A binder that settles on a hydrophobic patch bordered by charged side chains must cover nonpolar surface while accommodating polar groups that would otherwise be bathed in water. The target here, a DUF19 domain-containing protein from Patellogastropoda, presents such a site: a largely helical surface where aliphatic and aromatic residues lie beside several carboxylates.

Target sequence: MVPLIFLVFVVFGKGESNMLEQQHDDCIWQVYDCYKELTPIYNAIQSFNLEPLSKGRNLINICRQLPLAMQCQNAYKCDASESTKKYLQSSTEIYNFVCNERVAIKMERKCWKNLKYKQSLKECTSEFKLKSQNEVCSDVSILKNCLSDRLSAIDDCSVLAEIFLDYLVDKVSVHFIGNAC

Starting minibinder, 67 residues: SIEELKKKYPEEASFVEEYLKENPGITKPTLEGALEVYEAFKKKIPTKMSRLEVARILYELLKDYLS

The two are predicted to dock like this:
């Protein structure tokens, strides 16, 4: 089974659009392999499990690989569909955002470790049952409001965690759904 | 648009501009930087907006002024 989930994005990935469309030629597989060292970020954002990224020098070490992955990607001139190009671009935007905000992720480590945060994620994502792109943006807004309301009641979570998640949800929804809200 | 944001939130835009003039070491728009600006803002300017709304506005303004 998919190792990760779809916990937050099961509903976003219900069409399985981006993952199922990856029966690729060898060129696109090489491009995906360029980003293999970024897998910890990709896994964390799928479930919003940010705790592993916040520990020690983990994110610093991972983010050092991002420019190398982009350089590796530029060595391949793949003839890719527009959907594949958008998928790669939006994942790169997520990596850039997470790596640019690594200090915020580390500062909120107590928040990400808090069981109430993890329960809030489970509860806020449990009602996602999407059928159309217009319904997706409403559900994204509901998710963001749910998380903001729940996190505001958690002492270990500051407004920094709330704003980070608000932006992260937007970027992740672009990546898995293909449209900005 | 950023110009519409500045027009709708002129006190916030003015505050960020002056804050950056007074704090030239802030050269990169980050969320922790936006939080710093937010804490200074709320001490000086009362608002009815939620903390998340204000912080997002200040972050977007920070990104614009530092771009």
């Amino acid at each position: 089974m998919v190792p990760l989930i779809f916990l937050v994005f099961v509903v976003f990935g219900k069409g399985e659009s981006n993952m199922l469309e990856q029966q690729h030629d060898d060129c696109i597989w090489q491009v995906y392999d360029c980003y293999k060292e970024l897998t910890p970020i990709y896994n964390a954002i799928q479930s919003f499990n940010l705790e592993p990224l916040s520990k020690g020098r983990n994110l610093i070490n991972i983010c050092r690989q991002l420019p190398l992955a982009m350089q590796c990607q530029n060595a391949y001139k793949c003839d890719a569909s527009e959907s594949t190009k958008k998928y790669l671009q939006s994942s790169t935007e997520i990596y850039n955002f997470v790596c640019n905000e690594r200090v915020a992720i580390k500062m909120e480590r107590k928040c990400w470790k808090n069981l109430k945060y993890k329960q809030s994620l489970k509860e806020c994502t449990s009602e996602f049952k999407l059928k159309s792109q217009n319904e997706v943006c409403s559900d994204v807004s509901i998710l963001k409001n749910c998380l903001s309301d729940r996190l505001s009641a958690i002492d270990d979570c500051s407004v920094l965690a709330e704003i980070f998640l608000d932006y992260l949800v937007d970027k992740v929804s672009v990546h898995f759904i293909g449209n900005a809200c | 648009s950023i110009e519409e944001l500045k027009k709708k939130y002129p006190e916030e835009a003015s505050f960020v501009e002056e804050y950056l003039k007074e704090n030239p070491g802030i050269t990169k728009p980050t969320l922790e930087g936006a939080l710093e600006v937010y804490e200074a803002f709320k001490k000086k300017i009362p608002t009815k907006m939620s903390r998340l709304e204000v912080a997002r506005i200040l972050y977007e303004l920070l990104k614009d002024y530092l771009s």

The binder meets the site mainly through helices 3 and 4. All mutations are in the binder, and every residue numbered above 67 belongs to the target. Each mutant is built from and compared with the incumbent, the best design up to that point. Structures and binding changes alike are computational predictions, not laboratory measurements.

## Mutant 1: R56Y

Binder R56, on helix 4, forms salt bridges with target D166 and D170, rests against Y167 and lies near the like charge of K144. R56Y is predicted to destabilize the complex. The tyrosine still meets Y167 but cannot form either salt bridge, which suggests that aromatic contact does not compensate for a lost positive charge at this acidic edge.

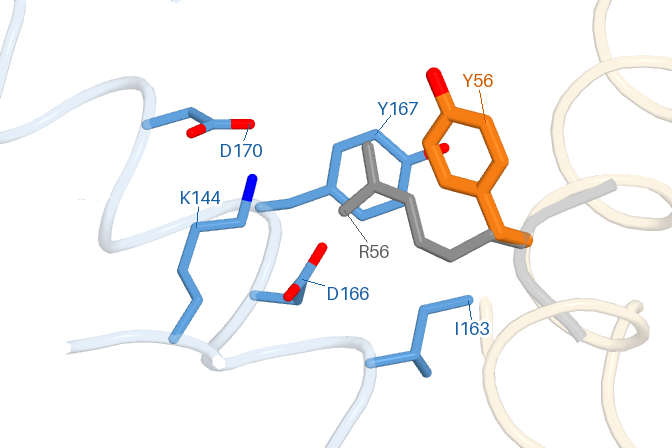
R56Y near target K144, D166, Y167 and D170, with the old side chain in gray, the new one in orange and target residues in blue. Only one of the repeated predictions is pictured each time, with dashes for its possible hydrogen bonds; the text follows the consensus of the predictions, so the two can differ.

## Mutant 2: L31Q

On helix 3, binder L31 nestles among target F97, E101, I163, F164 and Y167, and makes a backbone hydrogen bond to E101. L31Q is computed to be strongly unfavorable. The model finds no reliable placement for the mutant, so its contacts are unknown. A polar amide is probably costly to bury in this mostly nonpolar pocket.

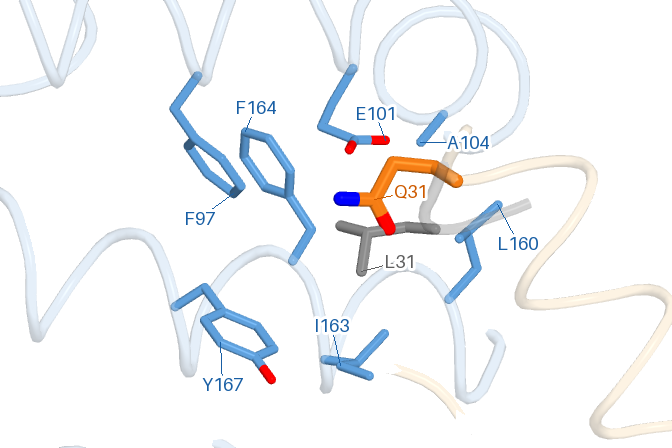
L31Q superposed on the incumbent's pose, among target F97, E101, I163, F164 and Y167.

## Mutant 3: R51Y

Binder R51, on helix 4, lies against target V159 and forms a salt bridge with E162. With R51Y the design is far less likely to bind, by the model, and no dependable bound structure emerges. Arginine plausibly suits the position because it offers a flexible aliphatic stem to the valine and a charge to the glutamate, a combination that tyrosine lacks.

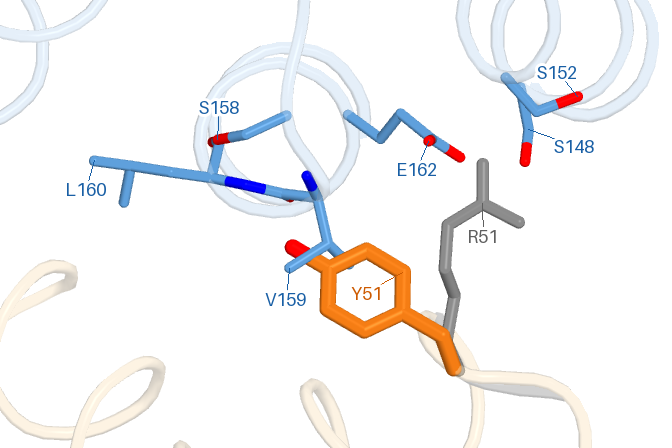
R51Y overlaid on the incumbent's pose, near target S152, S158, V159 and E162.

## Mutant 4: L52H

The next binder residue, L52, contacts target E162 and I163. L52H is computed to be roughly neutral, and the starting design remains the incumbent. The histidine keeps E162 and trades I163 for S148, while binder L31 loses contact with target Y167 and binder K28 moves away from the like charge of target R102. The position appears exposed enough to accept a polar ring.

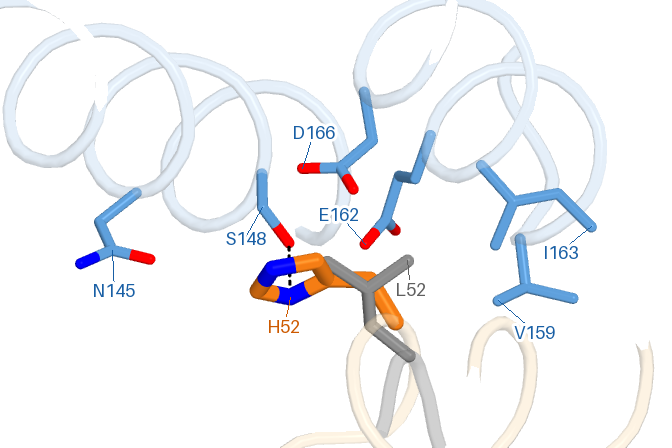
L52H beside target S148, E162 and I163.

## Mutant 5: R56K

R56K puts a smaller cation in place of the arginine that pairs with target D166 and D170 and touches Y167. The mutation is predicted to stabilize the complex, and this mutant becomes the incumbent. The lysine lies against D166 and keeps that salt bridge, still near K144, but gives up D170 and Y167. Binder L31 also loses its Y167 contact. Taken with R56Y, this suggests that pairing with D166 is the useful interaction, although the contacts do not show why lysine surpasses arginine.

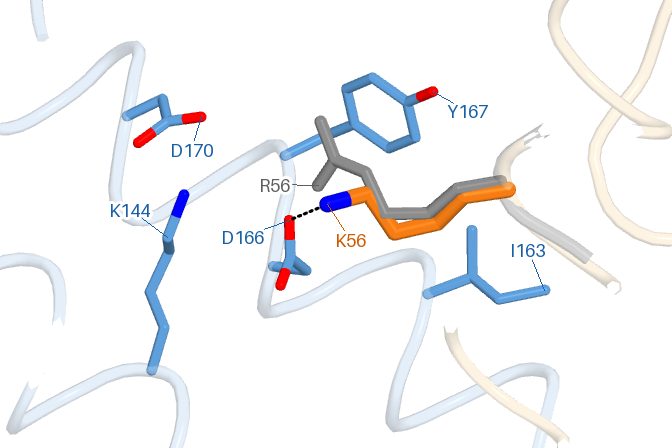
R56K with target K144, D166, Y167 and D170.

## Mutant 6: L31N, K56W and Y59P

L31N alters the pocket leucine, K56W replaces the partner of target D166, and Y59P removes a helix 4 tyrosine that hydrogen bonds to target E101 and touches Y167. The combination is heavily disfavored by the calculation, which cannot place the binder with confidence. No single mutation can be blamed, and each has a plausible cost: a buried amide, a lost salt bridge, or a proline interrupting the hydrogen bonds of a helix.

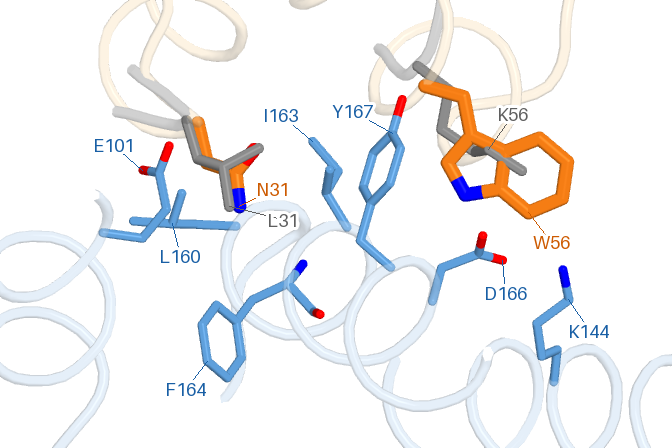
L31N and K56W superposed on the incumbent's pose, with target E101, I163, F164, D166 and Y167.

## Mutant 7: R51N, V54A and K56F

All three mutations fall on helix 4. R51N and K56F replace the residues paired with target E162 and D166, while V54A shortens one with no consistent target contact. Together they are predicted to diminish binding sharply, and the bound arrangement is uncertain. Removing both positive charges opposite the target's acids is a likely cause, but the effects cannot be separated, and V54A might also loosen the binder's fold.

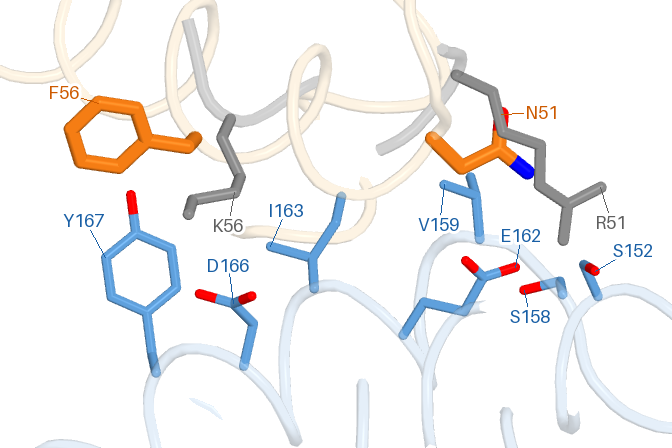
R51N and K56F overlaid on the incumbent's pose, near target V159, E162, D166 and Y167.

## Mutant 8: G33N

G33N adds a side chain at a helix 3 position that makes no persistent contact with the target. It is favored by the calculation and carried forward. The asparagine also stays off the target, and the only new contact is between binder K56 and target Y167. The benefit may be indirect: glycine is flexible and a poor helix former, so replacing it could steady the helix that bears L31.

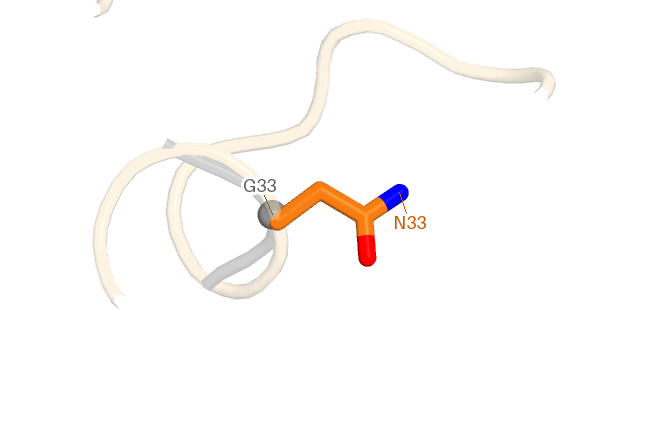
G33N, with no target residue close enough to be drawn.

## Mutant 9: P29V

Binder P29, in the loop before helix 3, only grazes target E101. P29V is computed to be unfavorable. The valine gains a backbone hydrogen bond to target N100, so the contacts do not account for the result. Proline's restricted backbone may help to shape the entry into the helix.

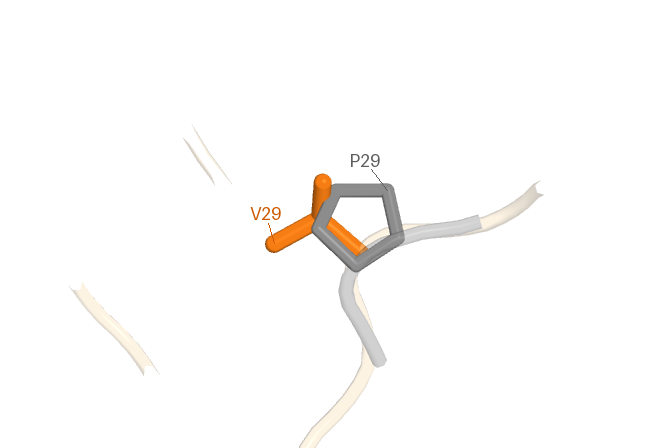
P29V, with no target residue near enough to be shown.

## Mutant 10: E32A

Binder E32, on helix 3, touches target V103 and holds its carboxylate near that of E101. E32A is predicted to boost binding and joins the incumbent. The alanine makes only glancing contact with target E101, V103, M107 and L160, while neighboring binder L31 regains contact with F97. Relief of charge repulsion is the likely reason, perhaps helped by alanine's preference for helices.

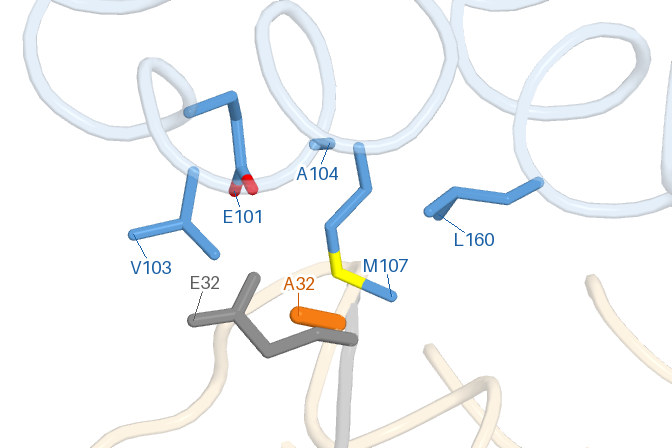
E32A facing target E101, V103, M107 and L160.

## Mutant 11: A34M, L35F and V37I

A34M, L35F and V37I enlarge three side chains on helix 3. Of the original residues, only L35 consistently meets the target, at L160. The set is computed to be favorable, and all three mutations are kept.

M34 now reaches target I163, and F35 spreads across M107, S158, V159 and L160, whereas I37 remains off the interface. Elsewhere, binder L31, A32 and R51 gain contact with target Y167, V103 and S158, respectively, while binder L52, K56 and Y59 lose contact with D166, Y167 and I163. Fuller coverage of the nonpolar patch probably underlies the gain, though no mutation can be credited individually.

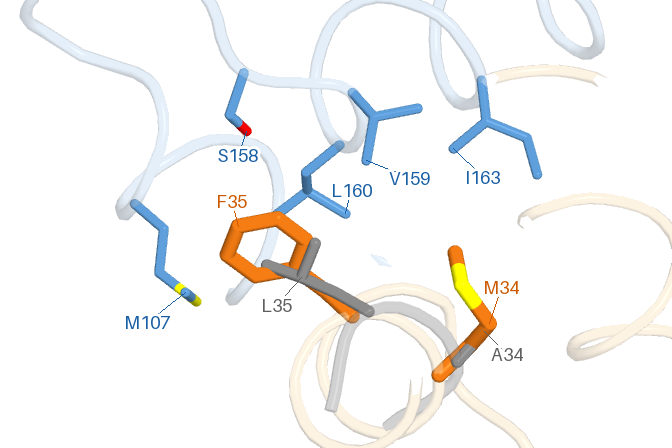
A34M and L35F against target M107, S158, V159, L160 and I163.

## Mutant 12: L31E

L31E introduces a charge where the binder's leucine contacts target F97, E101, I163, F164 and Y167. It is predicted to destabilize the complex severely. The binder shifts, leaving E31 outside the pocket, against target S158 and near the like charge of E108. Binder A32, M34 and F35 lose their respective contacts with V103, I163 and M107. The cost of burying a carboxylate beside E101 probably drives the displacement.

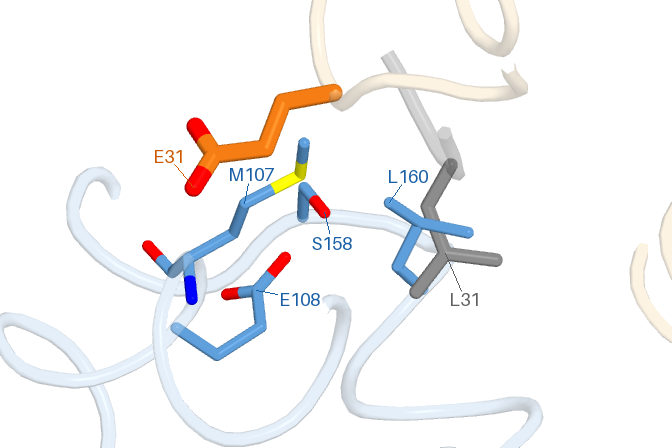
L31E with the incumbent laid onto the mutant's pose, near target M107, E108, S158 and L160.

## Mutant 13: L31I

L31I exchanges the same pocket leucine for its equally nonpolar isomer. This mutant is less likely to bind, by the model. The isoleucine retains target F97, E101, I163 and F164 and the backbone hydrogen bond, but touches A104 instead of Y167. Binder F35 loses S158, and new hydrogen bonds from binder Y59 to E101 and binder E60 to Y167 do not make up the difference. The pocket seems sensitive to shape, with branching next to the backbone fitting less well.

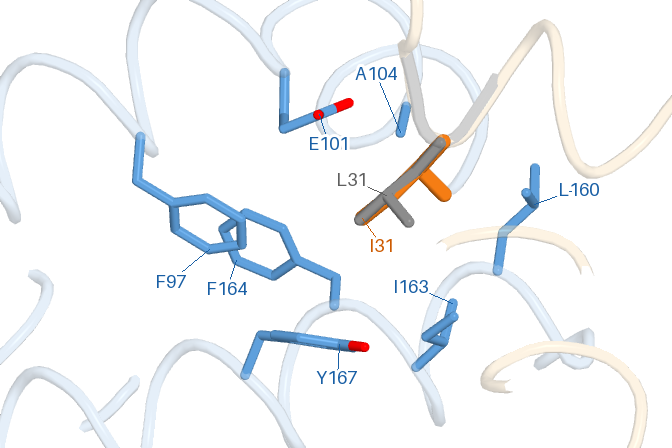
L31I among target F97, E101, A104, I163, F164 and Y167.

## Mutant 14: Y59I

In the incumbent, binder Y59 leans on target Y167. Y59I leaves predicted binding essentially unchanged and is not adopted. The isoleucine only brushes I163 and Y167, which suggests that the contact between the two tyrosines contributes little in this design.

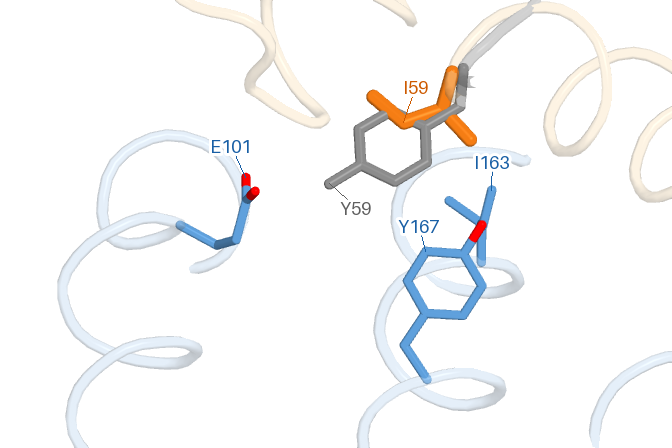
Y59I near target E101, I163 and Y167.

## Mutant 15: L31N

L31N, now on its own, substitutes a short amide for the leucine lodged against target F97, I163, F164 and Y167. The calculation strongly disfavors it. The binder moves, N31 lands on target M107 and L160, and binder A32, M34 and F35 are parted from V103, I163 and M107. Some helix 4 contacts are gained but do not compensate. As with glutamine and glutamate, a polar side chain appears unable to anchor helix 3 in the pocket.

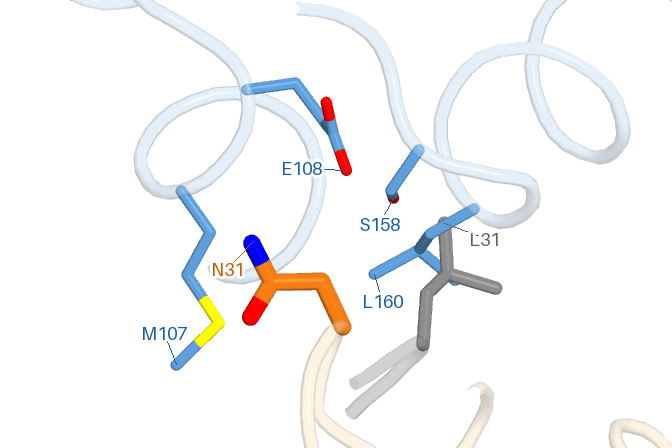
L31N with the incumbent laid onto the mutant's pose, beside target M107, E108, S158 and L160.

## Mutant 16: T30V

Binder T30, in the loop just ahead of helix 3, lightly touches target N100 and E101. T30V, which swaps a hydroxyl for a methyl group, is predicted to diminish binding. The valine makes the same faint contacts. Helix 4 gains some contacts, but binder L31, M34 and F35 lose target Y167, I163 and M107, respectively. Threonine often caps the start of a helix, and losing such a cap could disturb the seating of helix 3.

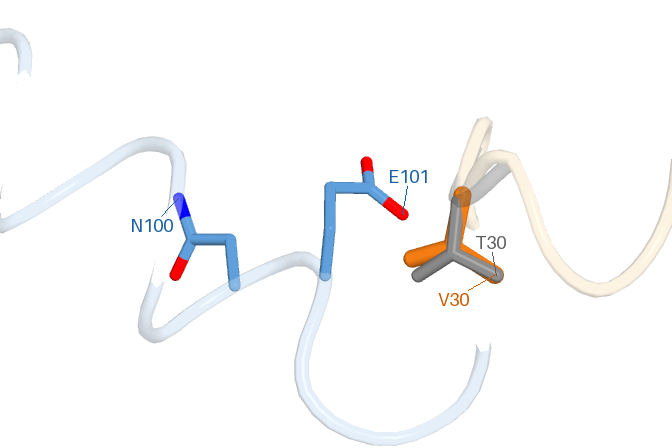
T30V beside target N100 and E101.

## Mutant 17: A55L

Binder A55, on helix 4, sets its methyl group against target V159. A55L is computed to be highly unfavorable. The leucine still meets V159 but finds no new partner, while binder L31 loses F97 and Y167 and binder F35 loses M107. The larger side chain probably acts as a wedge that keeps helix 3 from settling fully onto the target.

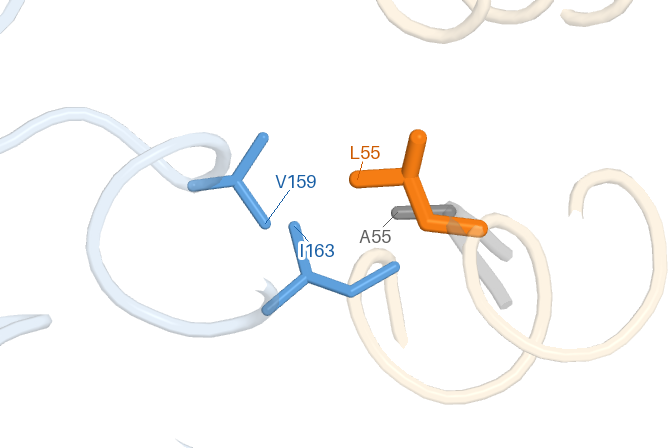
A55L opposite target V159 and I163.

## Mutant 18: F35Y

F35Y adds a hydroxyl to the binder ring that covers target M107, S158, V159 and L160. The calculation shows no clear preference, and the incumbent keeps phenylalanine. The tyrosine meets the same residues, and binder R51 gains packing against target E162. The ring seems to supply the useful contact, with room to spare for a hydroxyl.

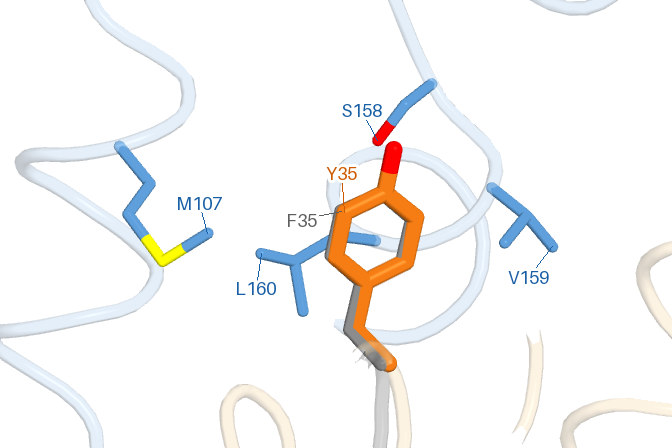
F35Y over target M107, S158, V159 and L160.

## The final design

The best design overall is mutant 11, which carries E32A, G33N, A34M, L35F, V37I and R56K. By the model, it is far more likely to bind than the starting design, and its interface is predicted with confidence.

Final sequence: SIEELKKKYPEEASFVEEYLKENPGITKPTLANMFEIYEAFKKKIPTKMSRLEVAKILYELLKDYLS

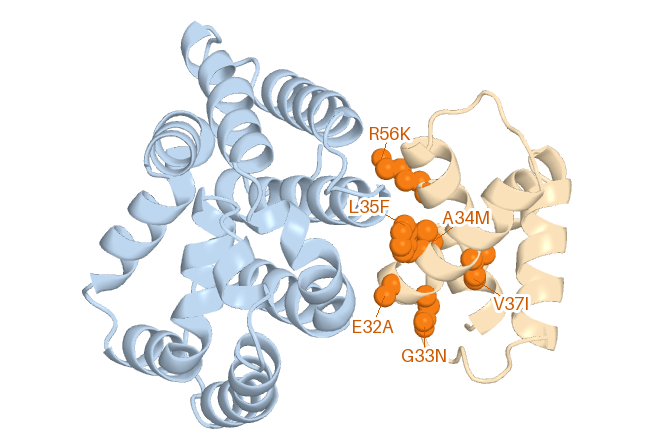
The whole final complex, with the target in pale blue, the binder in pale orange and side chains that differ from the start as orange spheres.

## What the target wants from a binder

The predictions favor a nonpolar face on helix 3, anchored by leucine at binder position 31 in the pocket formed by target F97, E101, I163, F164 and Y167. Even isoleucine is disfavored there. Beside the anchor, they favor a small, uncharged residue at 32 near target E101 and V103. Methionine at 34, on target I163, and an aromatic ring at 35, over M107 and S158 to L160, are favored as part of a combined change, with phenylalanine and tyrosine about equal. Binder Y38 adds contact with target V159 but is never varied.

On helix 4, the predictions favor positive charges facing the target's acids. Binder R51 pairs with E162, lies along S152, S158 and V159, and hydrogen bonds to the backbone of C157. At 56, lysine is preferred to arginine as the partner of D166. Between them, a small residue is favored at 55 against V159, whereas positions 52 and 59 tolerate histidine and isoleucine, respectively. Residues with little or no target contact also matter, with binder P29, T30 and N33 each preferred to the alternative examined, possibly because they support helix 3.

The changes to avoid, by these predictions, are a polar or charged residue at 31, an acid at 32, loss of the positive charge at 51 or 56, added bulk at 55, and valine in place of the loop's proline or threonine.